Mutations in an antibody Fv against an EF-hand protein

The target is an EF-hand domain-containing protein from Bilateria: MAEQLTEEQITEYKEAFALFDKDDDGSIKTKELGTIMRSLGQNPTEADLKDMINEVDPDGNGTIDFSGFLIVMATKMKSTDSDEEIRDAFRVFDKAGDGFISTAKLRHVMTSLGEKLTDEEVDEMIREADMNGDGQVNYEAFAQMLTAK

The starting Fv, numbered sequentially along each chain, is: VH: DVQLQESGPSLVKPSQTLSLTCSVTGDSITSGLWSWIRKFPGNRLEYMGYVFETGSTYYNPSLKSRISITRDTSKNQYYLDLNSVTTEDTATYYCANGVGTYWGQGTLVTVSA VL: DIVLTQSPATLSVTPGNSVSLSCRASQSVDSQLHWYQQKSHESPRLLIKAADELASGIPSRFSGSGSGTDFTLSINSVETEDFGMYFCQQSFVKPITFGGGTKLEIK

Modelled complex:
């Protein structure tokens, strides 16, 4: 699971948090959450930010301390590990180690992982990924297409 | 109240190392970010780098391997070393908390033969 | 590097009048734009943090606005102690950079 933040990551996040803590009081404004995440290379949506703020500032105090920021970043790491979980699932079906998976197996992997895409969306992505029409898909390219969405 | 005070030589010869001390009172340098910033003749400010509470450092790439920022937590002091100085390093040097929350009074360092 | 362009370079004003100082970033810095005042023979002093938050101890005649690339420092009813240099700084993307400054002087 994506809950593991290394000591190096925690230090990196505290350093970034300190750059935003202009009063040096251990907190930042909730409205700055998106900005600090973007400074760290993340790209949260407005819906993501709203959910994160509601989780770590449920009383609406308008501030987040470093503990709350860590919770947000650990949640984001879970999303990243979910992307790696998808890639790992594809690797299981690549017995030849050549980086390809059949379209039938690709659909099975997507169903097994409980992806929230409709059947029509999956079909469209498979068609885009199967450029040659030969029923074989480069699954790293497909995974990148899926995670970019 | 956090106070910062720079000390060191006001004159340094080209090719030598410029060394400055920042003495901090009212807060521990084991908490937060502790920076060096300089102001050149002509009112141009340059953020040089910082030492973070863990001892890790960040340096402006424009200074590359010439800069070193260190600290002595038992004295609550942190230091700037700038190697191989030229006349273009003549500036007023400030220590600062964070990216500029509190500033020292500044010390003018002239690099001249 | 993000370049911050401050305008005008010099602004002459009669005390009691209001002024606006501009800072433009070469790319978005979101809201991580700070304003400093530096009077002759003094150190810089933080005025505005994160585009629009007044720093502790700063008079309410100072205010900041903007986001992304265009930022403004406003001084309502300039007082004689307000004359000096004003700098903007971005801390969104390393390296941290400053603008070239605006000199506020008596007309």
């Amino acid at each position: 699971m994506a809950e593991q933040l290394t000591e190096e990551q925690i230090t990196e996040y505290k350093e970034a948090f300190a750059l935003f803590d202009k009063d040096d009081d251990g907190s930042i404004k909730t409205k700055e959450l998106g900005t600090i995440m973007r400074s760290l290379g993340q790209n949260p949506t407005e819906a993501d930010l709203k959910d994160m703020i509601n989780e770590v500032d449920p009383d609406g105090n308008g501030t987040i301390d470093f503990s709350g920021f860590l919770i947000v970043m650990a949640t984001k790491m879970k999303s990243t590990d979910s992307d790696e979980e998808i890639r790992d699932a594809f690797r299981v079906f690549d017995k030849a180690g050549d980086g390809f998976i059949s379209t039938a197996k690709l659909r099975h992997v997507m169903t097994s992982l409980g992806e929230k895409l409709t059947d029509e969306e999956v079909d469209e992505m498979i068609r885009e990924a199967d450029m040659n029409g030969d029923g074989q898909v480069n699954y790293e390219a497909f995974a990148q297409m899926l995670t970019a969405k | 109240d956090v106070q910062l005070q720079e000390s060191g030589p006001s004159l340094v010869k080209p090719s030598q190392t410029l060394s400055l001390t920042c003495s901090v009172t009212g807060d521990s340098i084991t908490s937060g970010l502790w920076s060096w910033i300089r102001k050149f003749p002509g009112n141009r400010l340059e953020y040089m780098g910082y030492v973070f509470e863990t001892g890790s450092t960040y340096y402006n790439p424009s200074l590359k391997s010439r800069i070193s920022i260190t600290r002595d937590t038992s004295k609550n002091q942190y230091y700037l070393d700038l190697n191989s100085v030229t006349t273009e390093d003549t500036a007023t040097y400030y220590c600062a908390n964070g990216v500029g929350t509190y500033w020292g009074q500044g010390t003018l360092v002239t690099v001249s033969a | 590097d993000i370049v911050l362009t401050q305008s005008p370079a010099t602004l002459s004003v009669t005390p009691g009048n209001s002024v606006s100082l501009s800072c433009r970033a070469s790319q978005s810095v979101d809201s991580q734009l700070h304003w400093y005042q530096q009077k002759s023979h003094e150190s810089p002093r933080l005025l505005i943090k994160a585009a629009d938050e007044l720093a502790s101890g700063i008079p309410s005649r100072f205010s900041g606005s903007g986001s992304g690339t265009d930022f403004t420092l406003s001084i309502n009813s300039v007082e004689t102690e307000d004359f000096g240099m004003y700098f903007c700084q971005q801390s969104f993307v390393k390296p941290i950079t400053f603008g070239g400054g605006t000199k506020l002087e008596i007309k």

All structures and outcomes here are computed predictions, and real binding may differ.

1. VH Ser56Arg replaces a CDR-H2 serine that hydrogen-bonds to target Glu15. Predicted binding is essentially unchanged, so the parent sequence stays. The arginine forms a salt bridge with target Glu15 and rests against Thr11, apparently an even trade for the hydrogen bond.

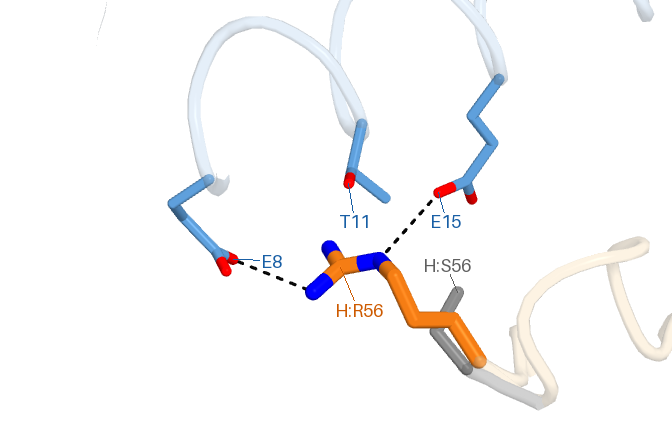
VH Ser56Arg with target Glu8, Thr11 and Glu15, showing the old side chain in gray, the new one in orange and target residues in blue. Dashes in these pictures mark polar contacts in a single prediction; the text goes by what most predictions agree on, which may be fewer bonds.

2. VH Asp27Leu changes a CDR-H1 aspartate lying near another negative charge, target Asp24. The design ranks about level and is not kept. Leucine removes the like-charge pairing but only grazes that aspartate, which suggests the repulsion costs little.

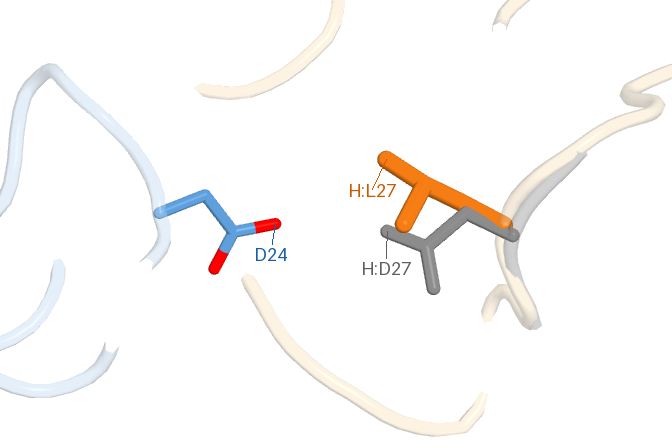
VH Asp27Leu near target Asp24, with the old binder laid onto the new pose.

3. VL Ser31Leu alters a CDR-L1 serine in faint contact with target Thr35. The mutation is predicted to strengthen binding and enters the parent sequence. Leucine only brushes target Lys31 and Thr35, while VL Glu53 gains packing against target Lys29. The loops may settle differently, but leucine's own contacts hardly explain the gain.

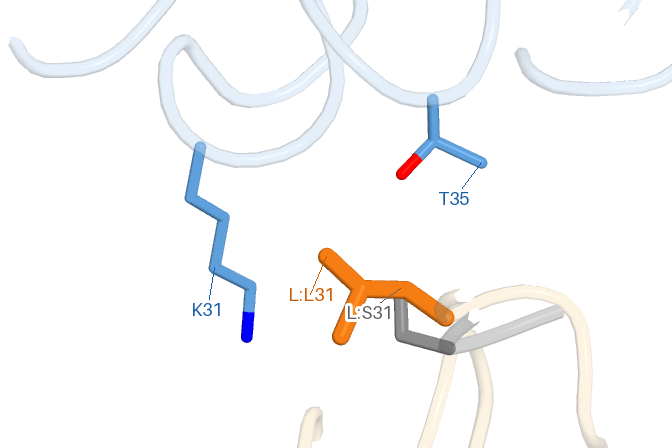
VL Ser31Leu beside target Lys31 and Thr35.

4. VH Thr54Ala trims a CDR-H2 threonine that just reaches target Thr11. The predicted effect is neutral, and threonine stays. Alanine makes no consistent target contact, so this light touch seems dispensable.

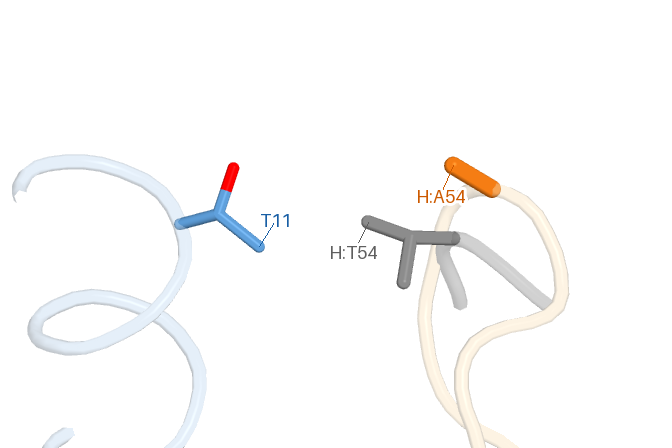
VH Thr54Ala with target Thr11.

5. VL Ala50Tyr enlarges a CDR-L2 residue that skims target Lys31 and Glu32. The design ranks far lower and is dropped. It has no reliable predicted placement on the target, so new contacts cannot be read. Possibly there is too little room for a ring.

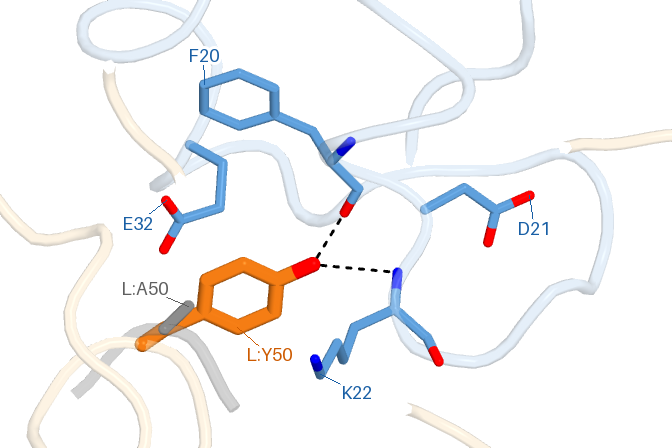
VL Ala50Tyr with target Phe20, Asp21, Lys22 and Glu32.

6. VH Ser56Val + VL Lys49Thr changes a serine now only grazing target Glu15 and a framework lysine lying against target Lys22. The ranking hardly moves, and neither mutation is kept. Both replacements preserve those contacts, and VL Glu53 no longer sits near the like charge of target Glu32, without evident benefit.

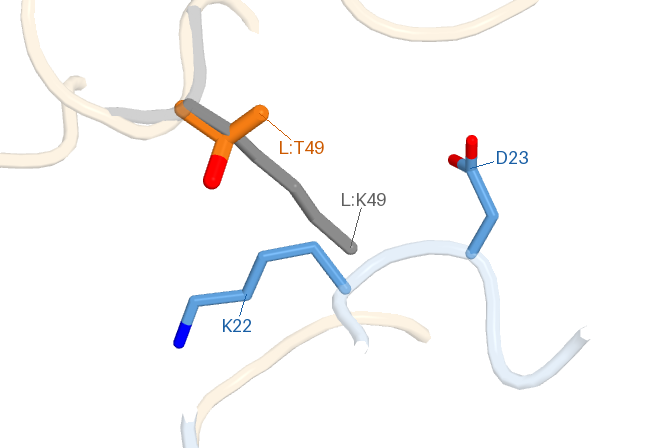
VL Lys49Thr beside target Lys22 and Asp23.

7. VL Gln32Thr + VL Lys49Arg alters a CDR-L1 glutamine resting on target Phe20 and Thr35, along with the lysine against target Lys22. The predicted effect is negative, so the parent sequence stands. Arginine maintains the lysine's contact, while threonine holds target Phe20 but loses Thr35. Its shorter reach may be responsible, though neither mutation is tested alone.

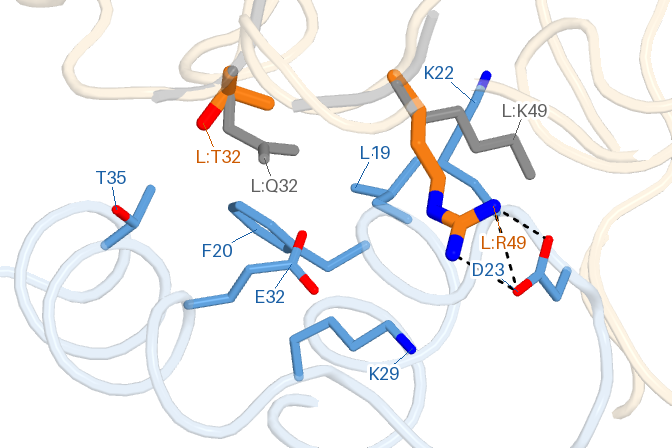
VL Gln32Thr + VL Lys49Arg with target residues including Phe20, Lys22, Asp23 and Thr35.

8. VH Val99Ala shrinks a CDR-H3 valine in marginal contact with target Leu19. The two designs are comparable by the score, and valine remains. Alanine settles against target Lys22, but VH Thr101 loses its hydrogen bond to that residue's backbone, so gain and loss may cancel.

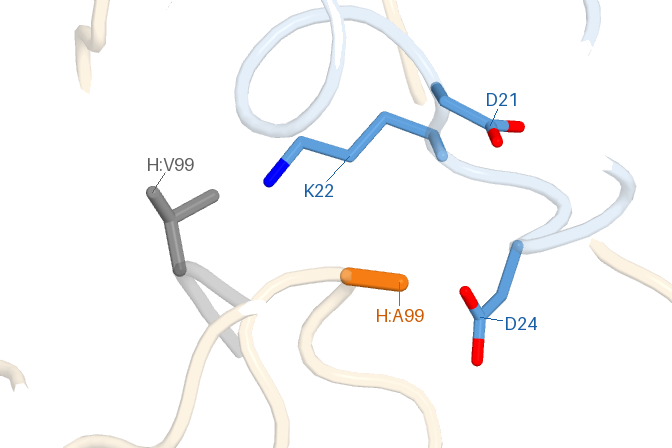
VH Val99Ala near target Asp21, Lys22 and Asp24, with the old binder superposed on the new pose.

9. VL Asp30Glu + VL His34Gln changes CDR-L1. The aspartate packs against and hydrogen-bonds to target Thr35 and forms a salt bridge with Arg38, while the histidine has no stable target contact. This pair ranks higher and becomes the parent sequence. Glutamate keeps the aspartate's interactions and adds packing on target Arg38, which VL Phe92 gives up. Glutamine meets target Lys22, and VL Leu31 now rests on target Lys31. The longer acid, the glutamine or both could account for the gain.

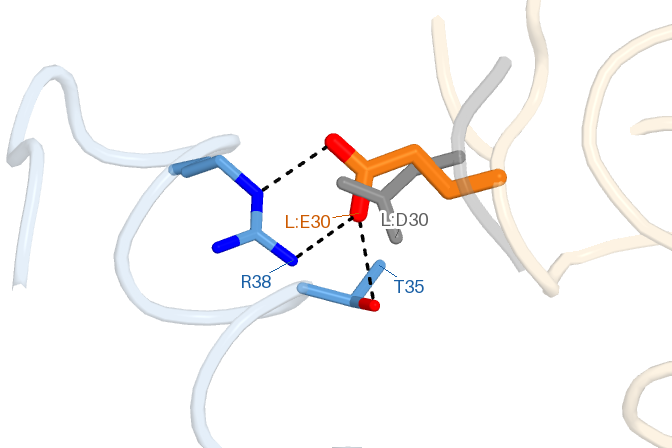
VL Asp30Glu with target Thr35 and Arg38.

10. VH Val99Glu + VL Lys49Gln replaces residues that both now lie against target Lys22, the lysine also packing and forming a salt bridge with target Asp23. The pair is predicted to weaken binding greatly and is discarded. Both new side chains still meet target Lys22, but the bridge is gone and glutamate approaches target Asp24. The VH Thr101 hydrogen bond and packing by VH Tyr50 and VL Leu31 also disappear, although VL Glu53 gains a salt bridge to target Lys29. Making the binder more negative opposite an aspartate-rich loop probably hurts.

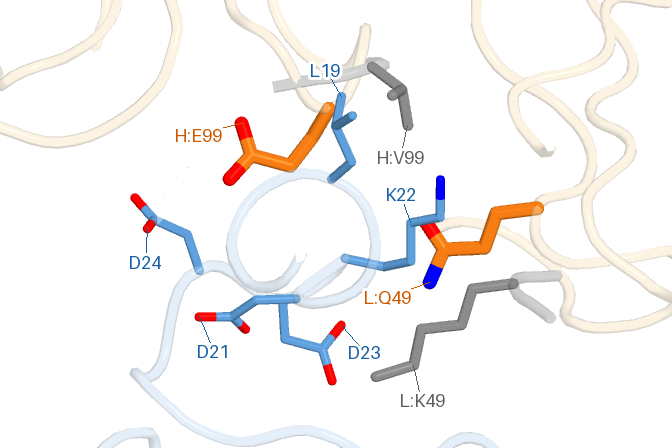
VH Val99Glu + VL Lys49Gln with target Leu19, Asp21, Lys22, Asp23 and Asp24.

11. VH Leu33Tyr + VL Ile96Val changes a CDR-H1 leucine seated on target Ala18 and Leu19 and a CDR-L3 isoleucine that grazes the latter. The design is far inferior by the score and is set aside. No dependable binding arrangement emerges. Tyrosine may crowd the target helix, but its effect cannot be separated from the valine's.

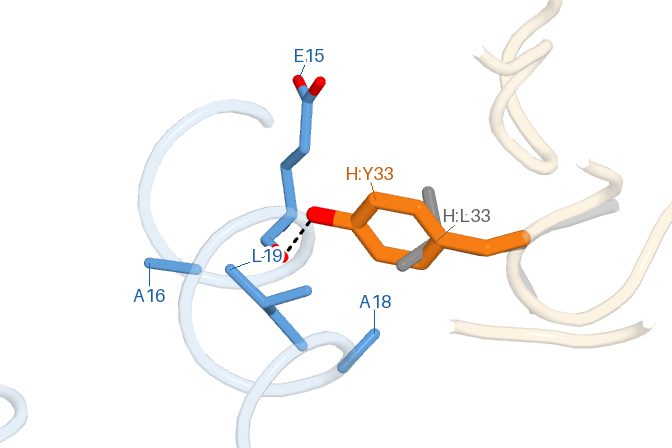
VH Leu33Tyr with target Glu15, Ala16, Ala18 and Leu19.

12. VH Tyr102Lys + VL Glu30Asn replaces a CDR-H3 tyrosine brushing target Asp23 and the glutamate engaging target Thr35 and Arg38. The predicted effect is strongly negative, and neither is retained. Lysine finds no steady partner. Asparagine still rests on target Thr35 but loses the hydrogen bond there, and offers Arg38 a hydrogen bond instead of a salt bridge. VL Ala50 gains packing on target Glu32. The lost charge pair is a plausible cause, though removing the tyrosine may also matter.

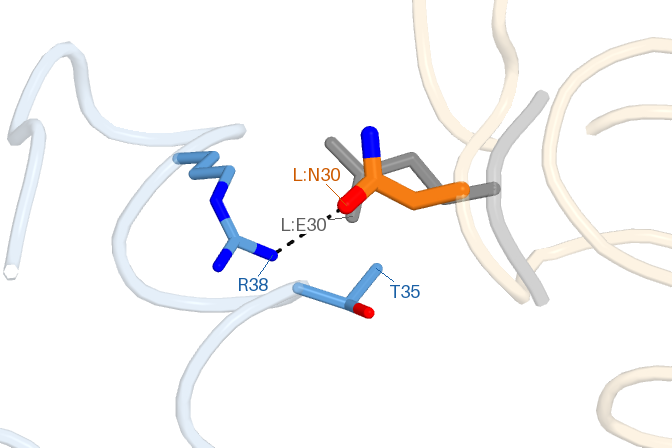
VL Glu30Asn beside target Thr35 and Arg38.

13. VH Tyr50Arg replaces a CDR-H2 tyrosine that lies against target Glu15 and hydrogen-bonds to it. The mutation is predicted to weaken binding sharply, so tyrosine stays. The modelled complex is too uncertain to assign contacts. Although arginine complements glutamate in charge, this site may depend on the ring's shape and the placement of its hydroxyl.

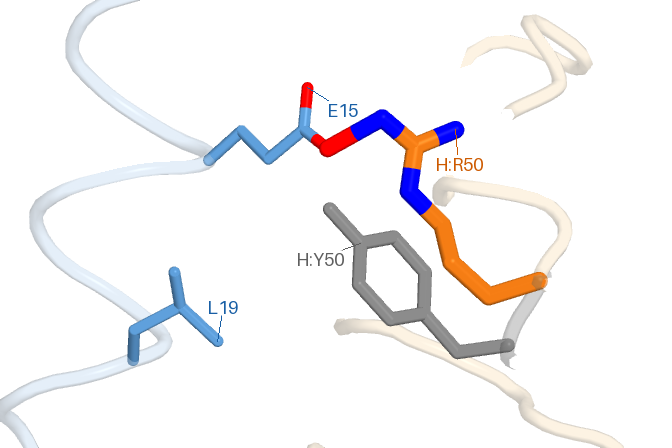
VH Tyr50Arg with target Glu15 and Leu19.

14. VL Lys49Tyr changes the framework lysine that contacts target Lys22 and Asp23 and pairs with the latter's charge. The design is superior by the score and becomes the parent sequence. Tyrosine spreads across target Lys22, Asp23 and Lys29, hydrogen-bonding to the aspartate. VH Tyr102 now rests on target Asp24, and VL Ala50 gains a backbone hydrogen bond to target Lys31 and packing on Glu32. VL Glu53 also escapes that glutamate's like charge. Broader packing apparently outweighs the lost salt bridge.

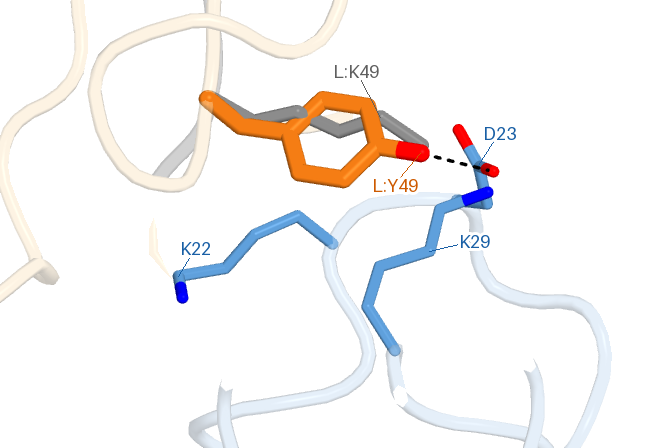
VL Lys49Tyr with target Lys22, Asp23 and Lys29.

15. VH Tyr50Asp + VL Phe92Pro replaces the tyrosine now against target Glu15 and Leu19 and a CDR-L3 phenylalanine on target Thr35 and Ser39. The pair ranks much lower and is not kept. Aspartate brings a like charge to target Glu15, and proline contacts target Leu19 and Phe20 instead. VL Gln32 and the VL Ser91 backbone gain hydrogen bonds to target Lys22, but VH Leu33 leaves target Ala18 and VH Tyr102 leaves target Asp24. Repulsion and lost aromatic packing may both contribute.

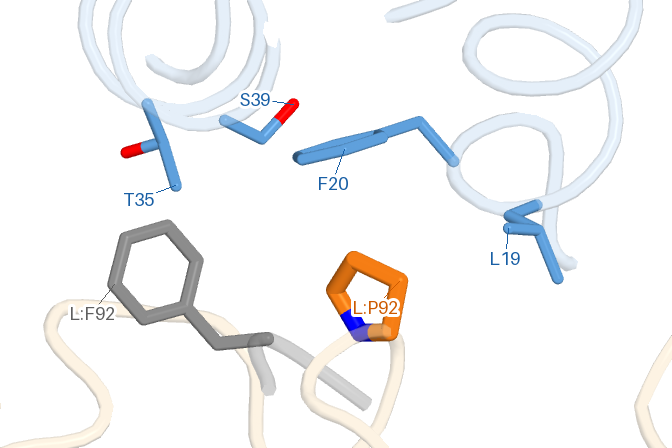
VL Phe92Pro with target Leu19, Phe20, Thr35 and Ser39.

The best design carries VL Asp30Glu + VL Ser31Leu + VL His34Gln + VL Lys49Tyr. It ranks far higher than the start and has a confidently predicted interface.

Its sequence is: VH: DVQLQESGPSLVKPSQTLSLTCSVTGDSITSGLWSWIRKFPGNRLEYMGYVFETGSTYYNPSLKSRISITRDTSKNQYYLDLNSVTTEDTATYYCANGVGTYWGQGTLVTVSA VL: DIVLTQSPATLSVTPGNSVSLSCRASQSVELQLQWYQQKSHESPRLLIYAADELASGIPSRFSGSGSGTDFTLSINSVETEDFGMYFCQQSFVKPITFGGGTKLEIK

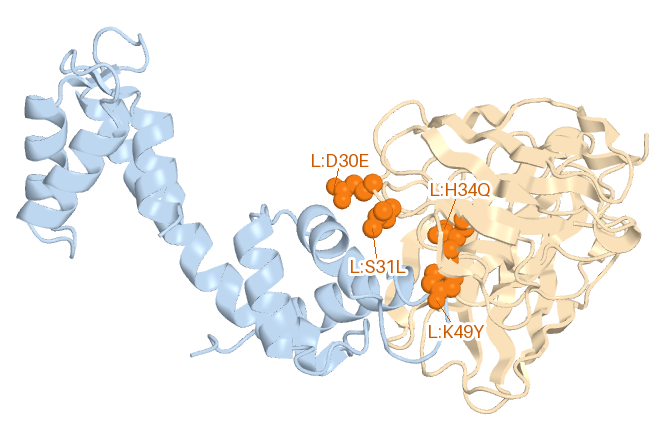
The final complex, with the target pale blue, the binder pale orange and side chains that differ from the start as orange spheres.

Against this target, the predictions favor side chains that combine packing with a well-placed polar group. The clearest case is tyrosine at VL 49, facing target Lys22, Asp23 and Lys29. Along the target helix from Lys31 to Ser39, they favor leucine at VL 31 and a small residue at VL 50, with VL Asp52 and VL Glu53 supplying salt bridges to target lysines. At target Glu15 and Leu19, they favor keeping VH Tyr50. Paired mutations give less direct support for an acid at VL 30 facing target Arg38, glutamines at VL 32 and VL 34, and hydrophobic packing from VH Leu33 and VL Phe92.

The predictions disfavor a bulky ring at VL 50 and replacing VH Tyr50 with a charged residue, and probably also a ring at VH 33 or added negative charge near VH 99. The substitutions tried at VH 27, VH 54 and VH 56 make little predicted difference.